Designing an antibody Fv against ComEA

The target is the helix-hairpin-helix repeat region of competence protein ComEA from Enterobacterales.

Target sequence: MVDTKKEPPSNRISINTATAEQLAKSLNGIGMKKAEAIVSYREQYGRFTELEQLQEVSGIGSSFLERNSAKLKL

Starting Fv, with each chain numbered sequentially: VH: EVQLQQSGVELVRAGSSVKMSCKASGYTFTKYYMNWVKQRPGQGLEWIGYNRISLGKTAYNEKFKGKTTLTVDKSSSTAYMQLRSLTSEDSAVYFCARPNRPFGRIGFAYWGQGTTLTVSS VL: DIQMTQIPSSLSASLGDRVSISCRASQDLEYGVNWYQQKPDGTIKLLIYFSSKLQSGVPSRFSGSGSGTDYSLTISNLEQEDIATYFCQQFDSDTSTFGGGTKLEIK

Computed backbone of the complex, before any changes:
């Protein structure tokens, strides 16, 4: 599948495909409970189309996004 | 209850401009995109563009860039679409539409009732 | 722009039937398609988003499937209220396009 968006180097973690364990291992300031909340959100409401949507995940706010955005991809 | 209430029927002369409104209620206006969609009589749906209100960004379908201006007034939770240099091709129903989740752009779950524009020569 | 080809443009079916509507994209879609119902009075309702997720309040006789370039909407146990025009939509990038629509009539 050809990705129409250029992605940065592969050290970023996908909020749409990573498991809660992978998210908790890779991201600053997140434990399993917040990582599970990310997975639960996308399972309930569908895939994230914008990183900004993380602000609506329980226990996650704009400061988490600012802190981790360089490590994240869709 | 989420509602998108659009302004009333417009009958305007060719060559003029029109500005129609979409007043949002029942949700936090600034957390969502607002989209606009055109439907000519007996035809399908054409996406015009959006305001990404959270970031103050606007995007347009290339077909509509010279025709339309999309703006918002955050204090009244109202989105506006202006159409300029009107021709009979602009006669249509125009809808505003909002995605189903904050900050996301997918799945227009809420639609205004539409504004009918008739352009006379 | 991504073009969406929707087939058929119209169809006629009987109450209780199972019908399917096809939507093909001019390139692979990352976020799939959304499906909308437009009733004869002009009102528009979201049925399906992300190809297969059912919007809240939509009857389960509506379902969506597909990936890559090929997508479908299926309506099971067709009811009188399903008389409508159906549209697929992609919003893979900053630009969205709709399919041409499928007008469904009950014979």
């Amino acid at each position: 599948m050809v990705d129409t968006k250029k992605e940065p180097p592969s050290n970023r973690i996908s909020i749409n495909t990573a498991t809660a364990e992978q998210l908790a291992k890779s991201l600053n300031g997140i434990g399993m409970k917040k990582a599970e909340a990310i997975v639960s959100y996308r399972e309930q409401y569908g895939r994230f189309t914008e990183l900004e949507q993380l602000q609506e995940v329980s226990g996650i706010g704009s400061s988490f996004l600012e802190r981790n955005s360089a490590k994240l991809k869709l | 209850e989420v509602q998108l209430q659009q302004s009333g029927v417009e009958l305007v002369r060719a060559g003029s401009s029109v500005k129609m409104s979409c007043k949002a209620s029942g949700y936090t206006f600034t957390k969502y995109y607002m989209n606009w969609v055109k439907q000519r009589p007996g035809q399908g749906l054409e996406w015009i563009g959006y305001n990404r209100i959270s970031l103050g960004k606007t995007a347009y379908n290339e077909k509509f860039k010279g025709k339309t201006t999309l703006t918002v007034d955050k204090s009244s939770s109202t989105a506006y679409m202006q159409l300029r240099s009107l021709t009979s091709e602009d006669s249509a129903v125009y809808f505003c539409a909002r995605p189903n989740r904050p900050f996301g752009r997918i799945g227009f779950a809420y639609w205004g009732q539409g504004t009918t524009l008739t352009v006379s020569s | 722009d991504i073009q969406m080809t929707q087939i058929p443009s119209s169809l006629s079916a009987s109450l209780g039937d199972r019908v399917s509507i096809s939507c093909r994209a001019s390139q692979d879609l990352e976020y799939g398609v959304n499906w909308y119902q437009q009733k004869p009075d002009g009102t528009i309702k979201l049925l399906i988003y992300f190809s297969s997720k059912l919007q809240s309040g939509v009857p389960s006789r509506f379902s969506g499937s597909g990936s890559g370039t090929d997508y479908s909407l299926t309506i099971s146990n067709l009811e009188q209220e399903d008389i409508a025009t159906y549209f697929c939509q992609q919003f893979d990038s900053d630009t969205s396009t709709f399919g041409g629509g499928t007008k469904l009539e009950i014979k």

All structures and binding outcomes here are computed, not measured.

The first variant changes heavy R to L at position 101 and F to N at position 103. R101 hydrogen-bonds to target Y41 and rests against Y45, while F103 lies across target E52, Q53 and E56. Our calculations indicate that the pair strongly disfavors complex formation. No reliable binding geometry emerges, plausibly because a hydrogen-bond donor and a broad ring disappear together.

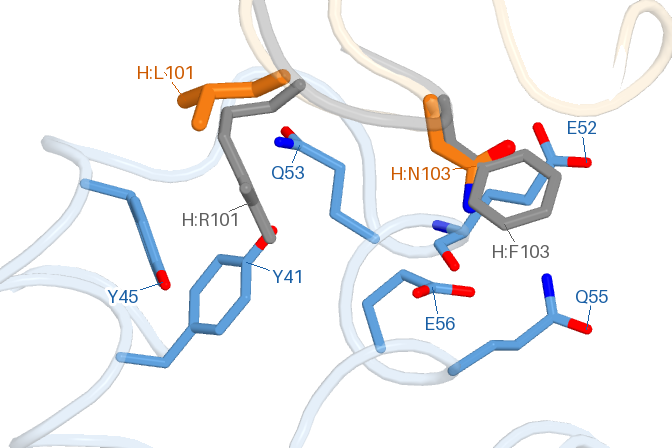
Heavy R101L and F103N overlaid on the incumbent's pose, with old side chains gray, new ones orange, and target residues including Y41, Y45 and E56 blue. Dashes in these pictures mark polar contacts in a single prediction; the discussion ignores those that don't recur across predictions.

Next come light Y to F at position 31, which touches target R47 and T49, and light D to Q at position 92, which has no stable contact. Predicted affinity is on a par with the incumbent, so the starting design stays. F31 keeps only the T49 contact, but the hydroxyl seems dispensable.

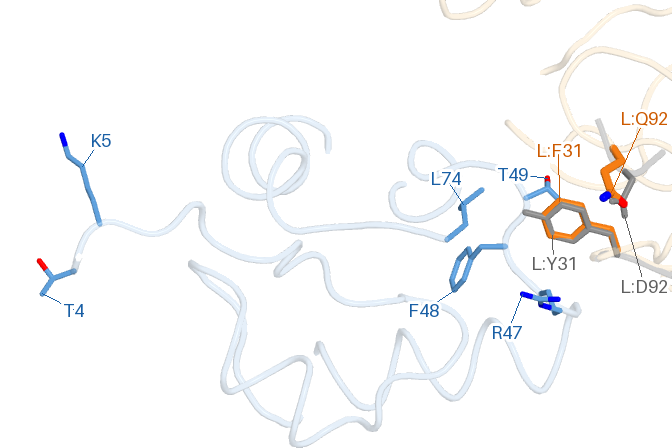
Light Y31F and D92Q, with target R47, F48 and T49.

Heavy L to F at position 55 accompanies light L to D at position 29 and Y to D at position 31. L55 grazes target E52, L29 makes no lasting contact, and Y31 meets target R47 and T49. Honestly, the model suggests a big step backward. It finds no convincing complex; losing the ring or putting charge into the loop could be responsible.

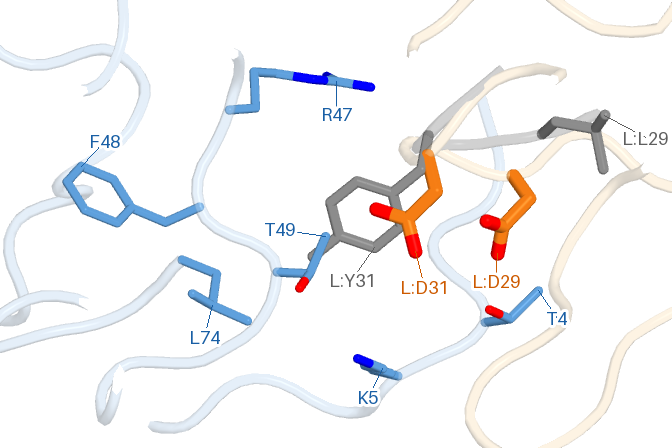
Light L29D and Y31D on the incumbent's pose, with target R47 and T49.

Heavy P to N at position 102 replaces a proline lying against target E56, while light D to N at position 28 alters a noncontacting residue. The calculations weigh heavily against this complex and cannot place the Fv confidently. Proline's rigidity may help shape heavy CDR3.

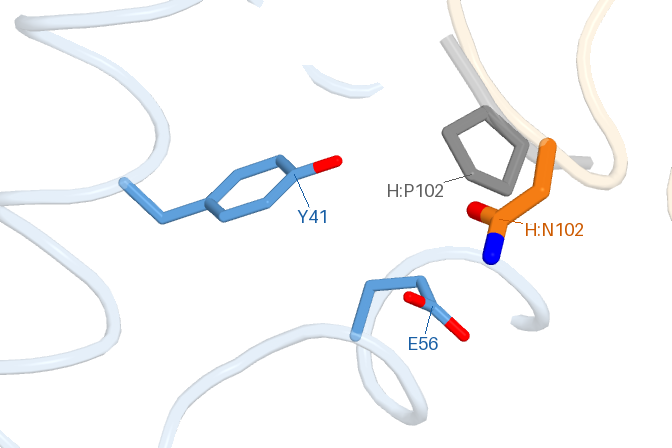
Heavy P102N on the incumbent's pose, with target Y41 and E56.

Heavy R to Y at position 105 comes with light Y to N at position 31. R105 forms a salt bridge with target E50, and Y31 covers target R47 and T49. After these replacements, a large loss in affinity is expected. The docking is uncertain, and either the missing charge or the missing ring at light 31 could matter.

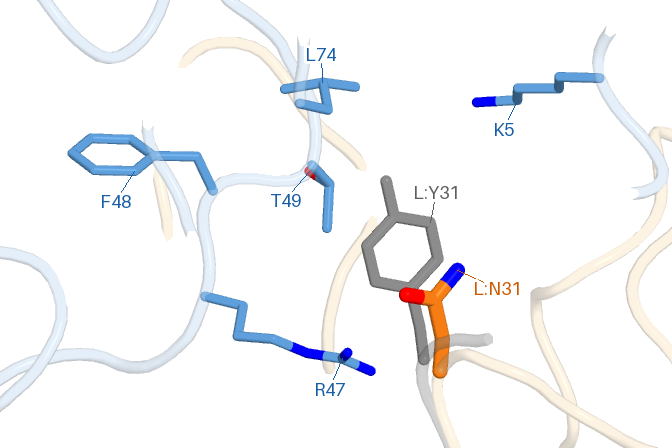
Light Y31N on the incumbent's pose, with target R47 and T49.

Light Y to F at position 31 returns, now with light F to L at position 50. Both old rings touch target R47 and T49, and F50 also meets target G46. In the model this looks like an improvement, and it becomes the incumbent. F31 keeps its partners, L50 releases T49, and light framework Y49 now leans on target Y45 and hydrogen-bonds to its backbone. Since F31 appeared in a neutral variant, leucine is the likelier contributor, perhaps by making room for Y49.

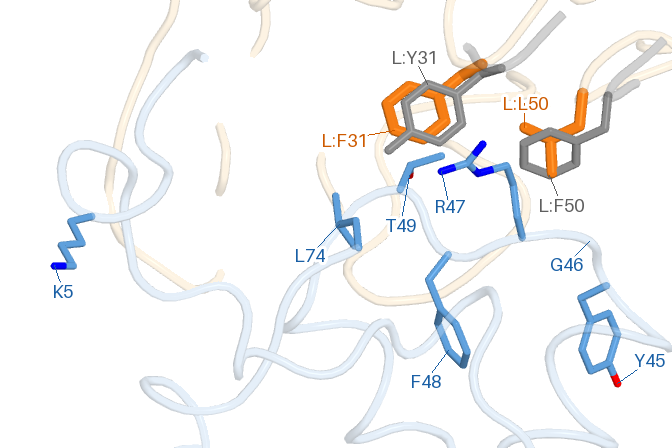
Light Y31F and F50L, with target Y45, G46, R47 and T49.

The next variant takes heavy L to K at position 55 and F to Y at position 103. L55 only brushes target E52, whereas F103 now spans target E52, Q53, Q55 and E56. Our calculations favor complex formation, and both replacements carry forward. Y103 retains the ring's contacts and K55 settles against E52. Lysine's charge and tyrosine's hydroxyl may both suit this acidic, polar helix.

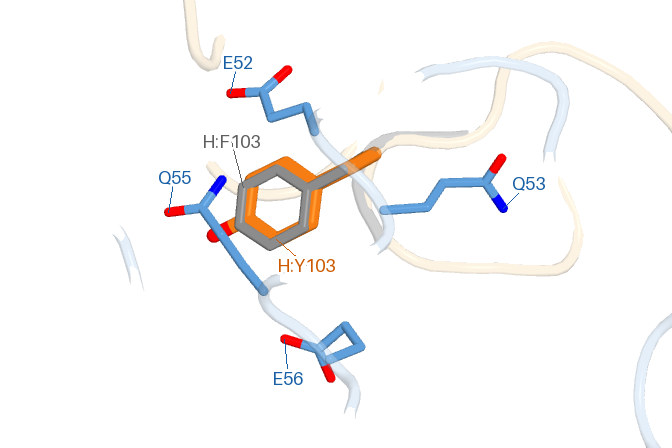
Heavy F103Y, with target E52, Q53, Q55 and E56.

Heavy K to F at position 55 joins light F to W at position 31 and K to T at position 53. K55 touches target E52, F31 touches target T49, and K53 hydrogen-bonds to the target backbone at E43 and Q44. Predicted affinity falls sharply, with no dependable pose. Threonine may be too short, tryptophan too bulky, or the lost positive charge important.

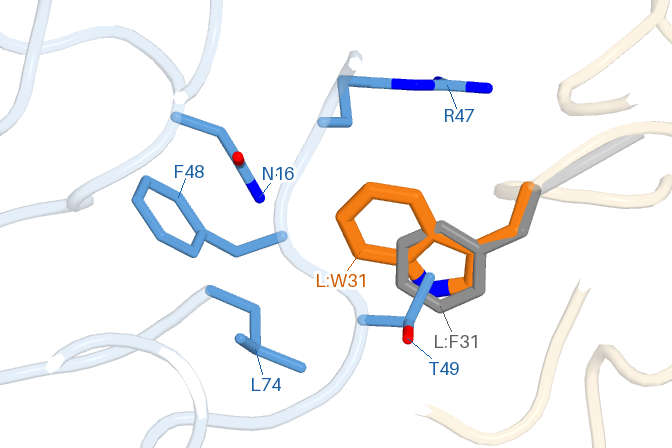
Light F31W on the incumbent's pose, with target R47, F48 and T49.

Heavy G to V at position 104 is combined with light E to Y at position 30 and Y to F at position 49. G104 skims target T49, E50 and Q53, E30's backbone bonds to target R47, and Y49 holds target Y45. This looks like a step backward in the prediction. V104 presses on Q53 and Y30 keeps the backbone bond, but F49 scarcely reaches Y45, making its missing hydroxyl a reasonable suspect.

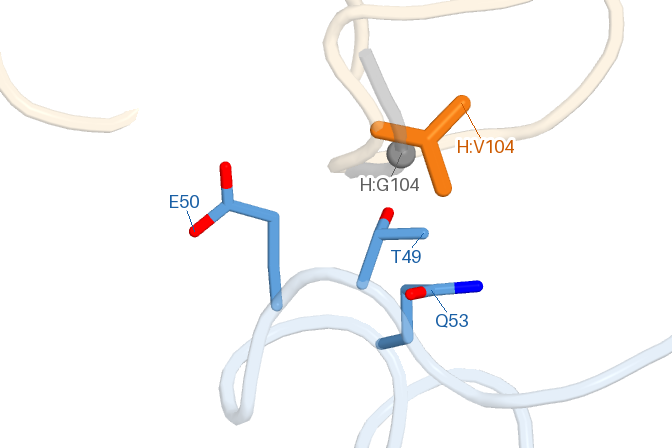
Heavy G104V, with target T49, E50 and Q53.

Next are heavy R to P at position 105, light L to F at position 50 and light S to D at position 52. R105 engages target E50 and the T49 backbone, L50 meets target G46 and R47, and S52 has no regular partner. Computed complex formation is strongly disfavored. Proline loses arginine's polar bonds, and F50 regains target T49 while light Y49 lets go of target Y45, consistent with a ring at 50 hindering its neighbor.

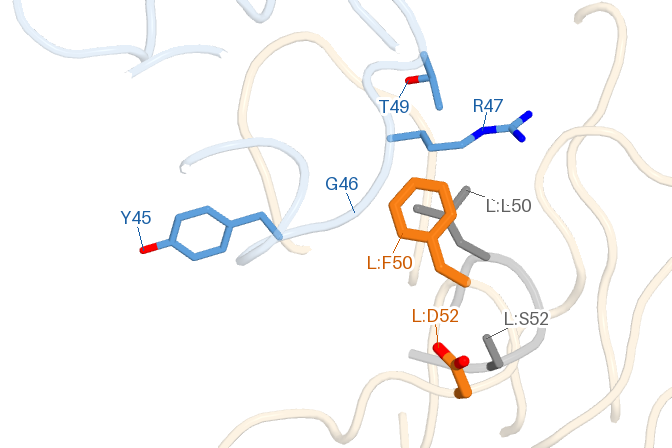
Light L50F and S52D, with target Y45, G46, R47 and T49.

Heavy P to N at position 102 and Y to E at position 103 replace neighbors that together cover target E52, Q53, Q55 and E56. The binder is expected to lose much of its affinity. No clear bound arrangement appears; glutamate probably repels the acidic helix, and the loop may also loosen.

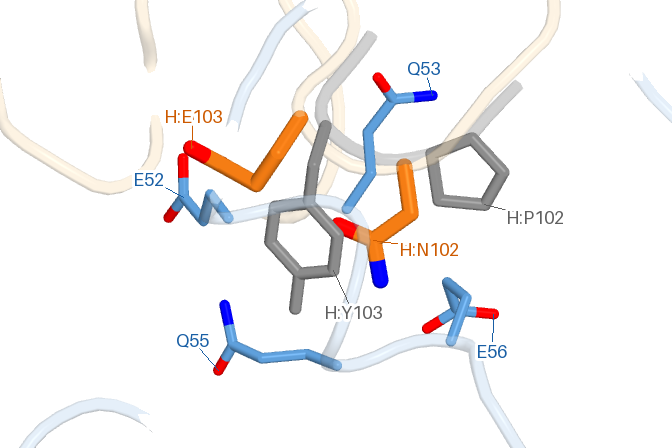
Heavy P102N and Y103E on the incumbent's pose, with target E52 and E56.

Light E to L at position 30 and L to P at position 50 alter residues that both contact target R47. Frankly, the prediction looks far worse. Without a trustworthy pose, the contacts offer no explanation, though proline could distort light CDR2.

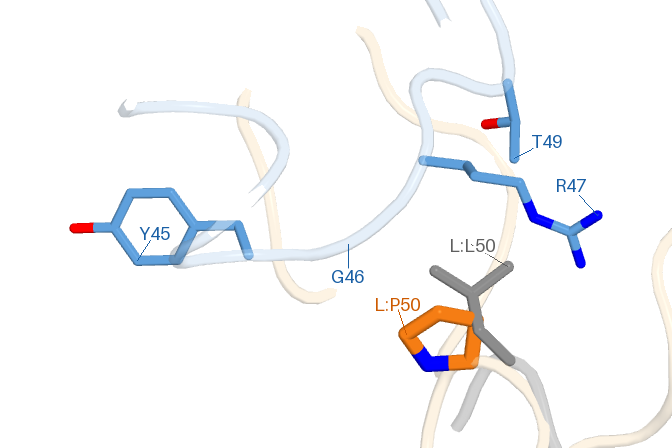
Light L50P on the incumbent's pose, with target G46 and R47.

Heavy Y to H at position 33 is paired with heavy R to H at position 52. Y33 hydrogen-bonds to target E50, and R52 forms salt bridges with target E50 and E52. Our calculations strongly disfavor this complex. H33 bonds to E50 and H52 to E52, but the bridges vanish and some light-chain contacts slip. Short, mostly neutral histidine is probably a poor substitute for arginine here.

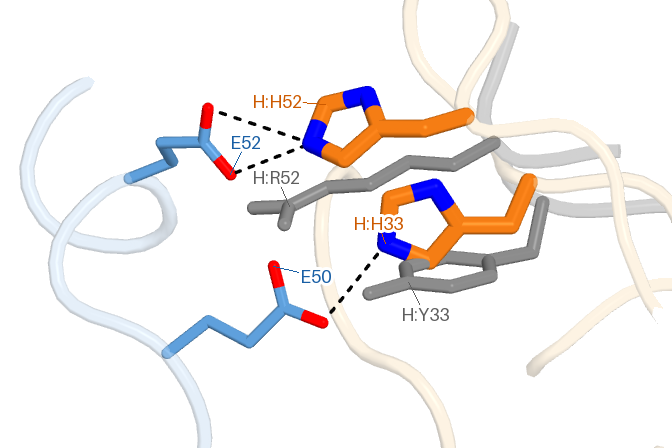
Heavy Y33H and R52H, with target E50 and E52.

Heavy R to K at position 52 comes with heavy N to P at position 100 and light D to Q at position 92. Only R52 has steady contacts, its bridges to target E50 and E52. The binder shows a predicted gain in affinity, and all three replacements enter the incumbent. K52 preserves the bridges, and heavy Y33 now also nestles against E50. P100 and Q92 remain out of contact; proline may stiffen the loop, but the contributions cannot be separated.

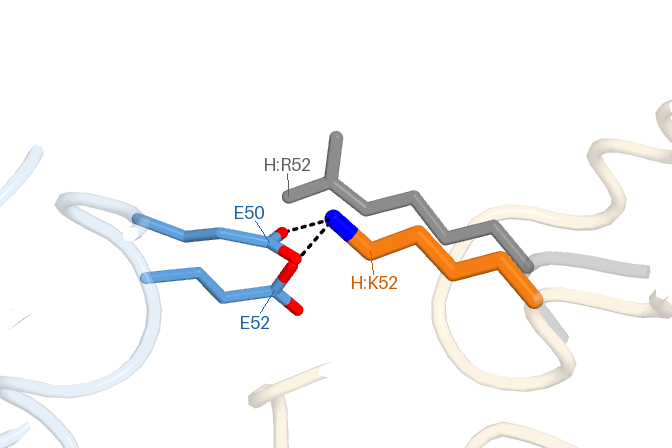
Heavy R52K, with target E50 and E52.

Heavy P to S at position 102, beside target E56, accompanies light L to Y at position 50, beside target G46 and R47. As modelled, this is a long step backward. S102 hydrogen-bonds to E56 and Y50 to the R47 backbone, but heavy R105, light Y49 and light K53 lose bonds to the target backbone. The new bonds seem to come at the expense of better seating.

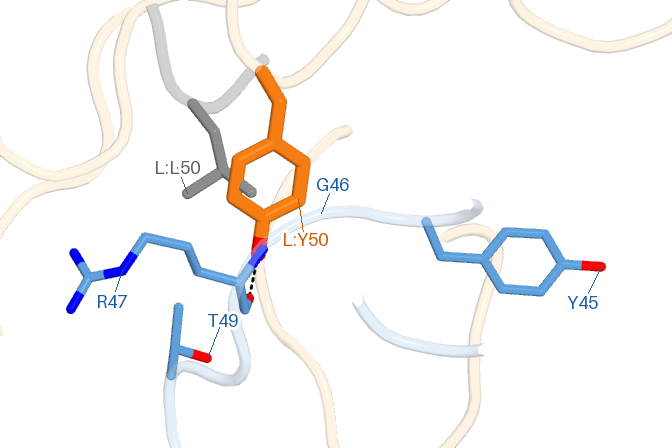
Light L50Y, with target Y45, G46 and R47.

Heavy Y to L at position 103 and light Y to F at position 49 change the rings on the target's E52–E56 stretch and Y45, respectively. The calculations come down firmly against this complex. L103 reaches the same residues, but F49 nearly leaves Y45, heavy S54 and K55 lose target E52, and heavy R101 trades target Y41 for nearby backbone. The tyrosines may help hold the interface in register.

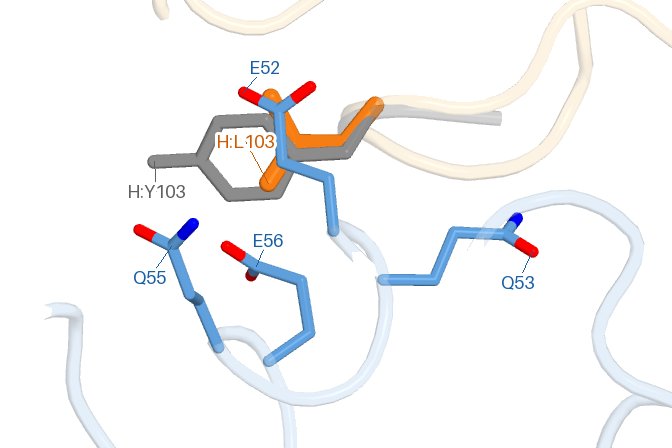
Heavy Y103L, with target E52, Q53, Q55 and E56.

The same tyrosines then become heavy Y to M at position 103 and light Y to V at position 49. Expected affinity drops far below the incumbent's. M103 misses target E56, V49 has no stable contact, and heavy S54 and K55 again release target E52. Aliphatic side chains apparently cannot replace this pair of rings.

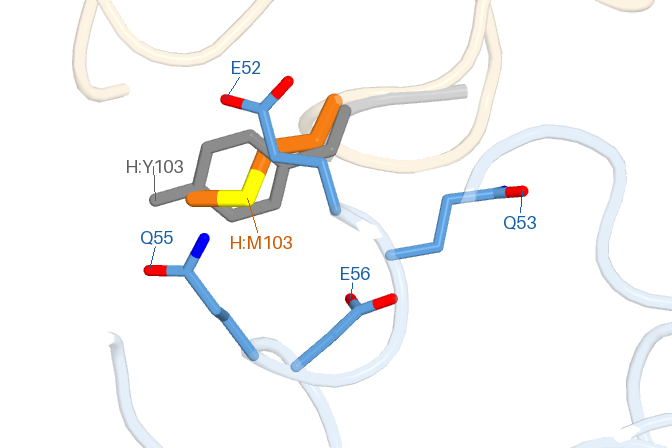
Heavy Y103M, with target E52, Q53, Q55 and E56.

Heavy R to H at position 105 comes with heavy I to L at position 106. R105 holds target E50 and the T49 backbone, while I106 rests on T49. Honestly, the modelled variant looks like a setback. L106 keeps its contact and H105 hydrogen-bonds to E50, so losing the salt bridge and backbone bond is the likelier cause.

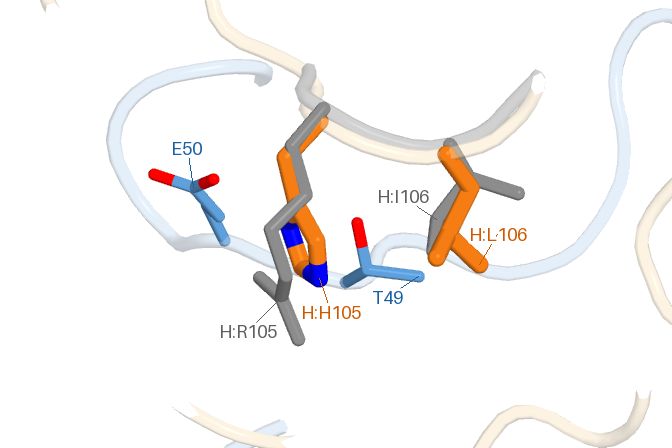
Heavy R105H and I106L, with target T49 and E50.

The best design, predicted to bind far better than the start and with a confidently modelled interface, carries heavy K52, K55, P100 and Y103 and light F31, L50 and Q92.

Final sequence: VH: EVQLQQSGVELVRAGSSVKMSCKASGYTFTKYYMNWVKQRPGQGLEWIGYNKISKGKTAYNEKFKGKTTLTVDKSSSTAYMQLRSLTSEDSAVYFCARPPRPYGRIGFAYWGQGTTLTVSS VL: DIQMTQIPSSLSASLGDRVSISCRASQDLEFGVNWYQQKPDGTIKLLIYLSSKLQSGVPSRFSGSGSGTDYSLTISNLEQEDIATYFCQQFQSDTSTFGGGTKLEIK

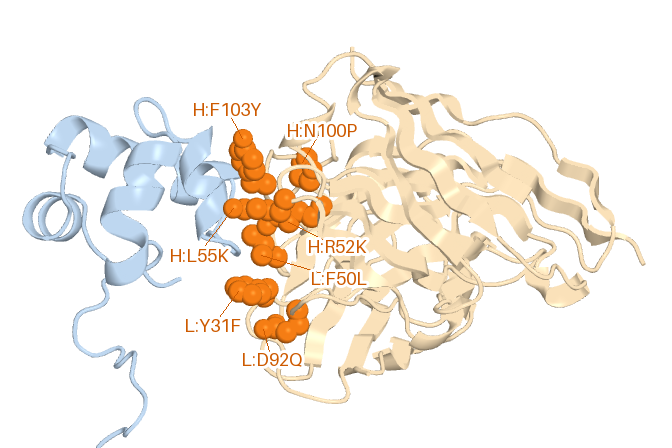
The final complex, with the target pale blue, the binder pale orange and the changed side chains as orange spheres.

The predictions favor positive charge facing the target's glutamates: heavy K31 at E56, K52 at E50 and E52, and R105 at E50, supported by hydrogen bonds from heavy Y33 and S54. They also favor proline at heavy 102, an aromatic ring at heavy 103, and heavy R101 reaching target Y41 and Y45.

Along target E43 to T49, the light chain does best with phenylalanine or tyrosine at 31, tyrosine at 49, leucine at 50 and lysine at 53. The models discourage acid at heavy 103, histidine in place of the salt-bridging residues, rings at light 50 and loss of the light Y49 hydroxyl. Because every variant combines replacements, these single-position preferences remain inferences.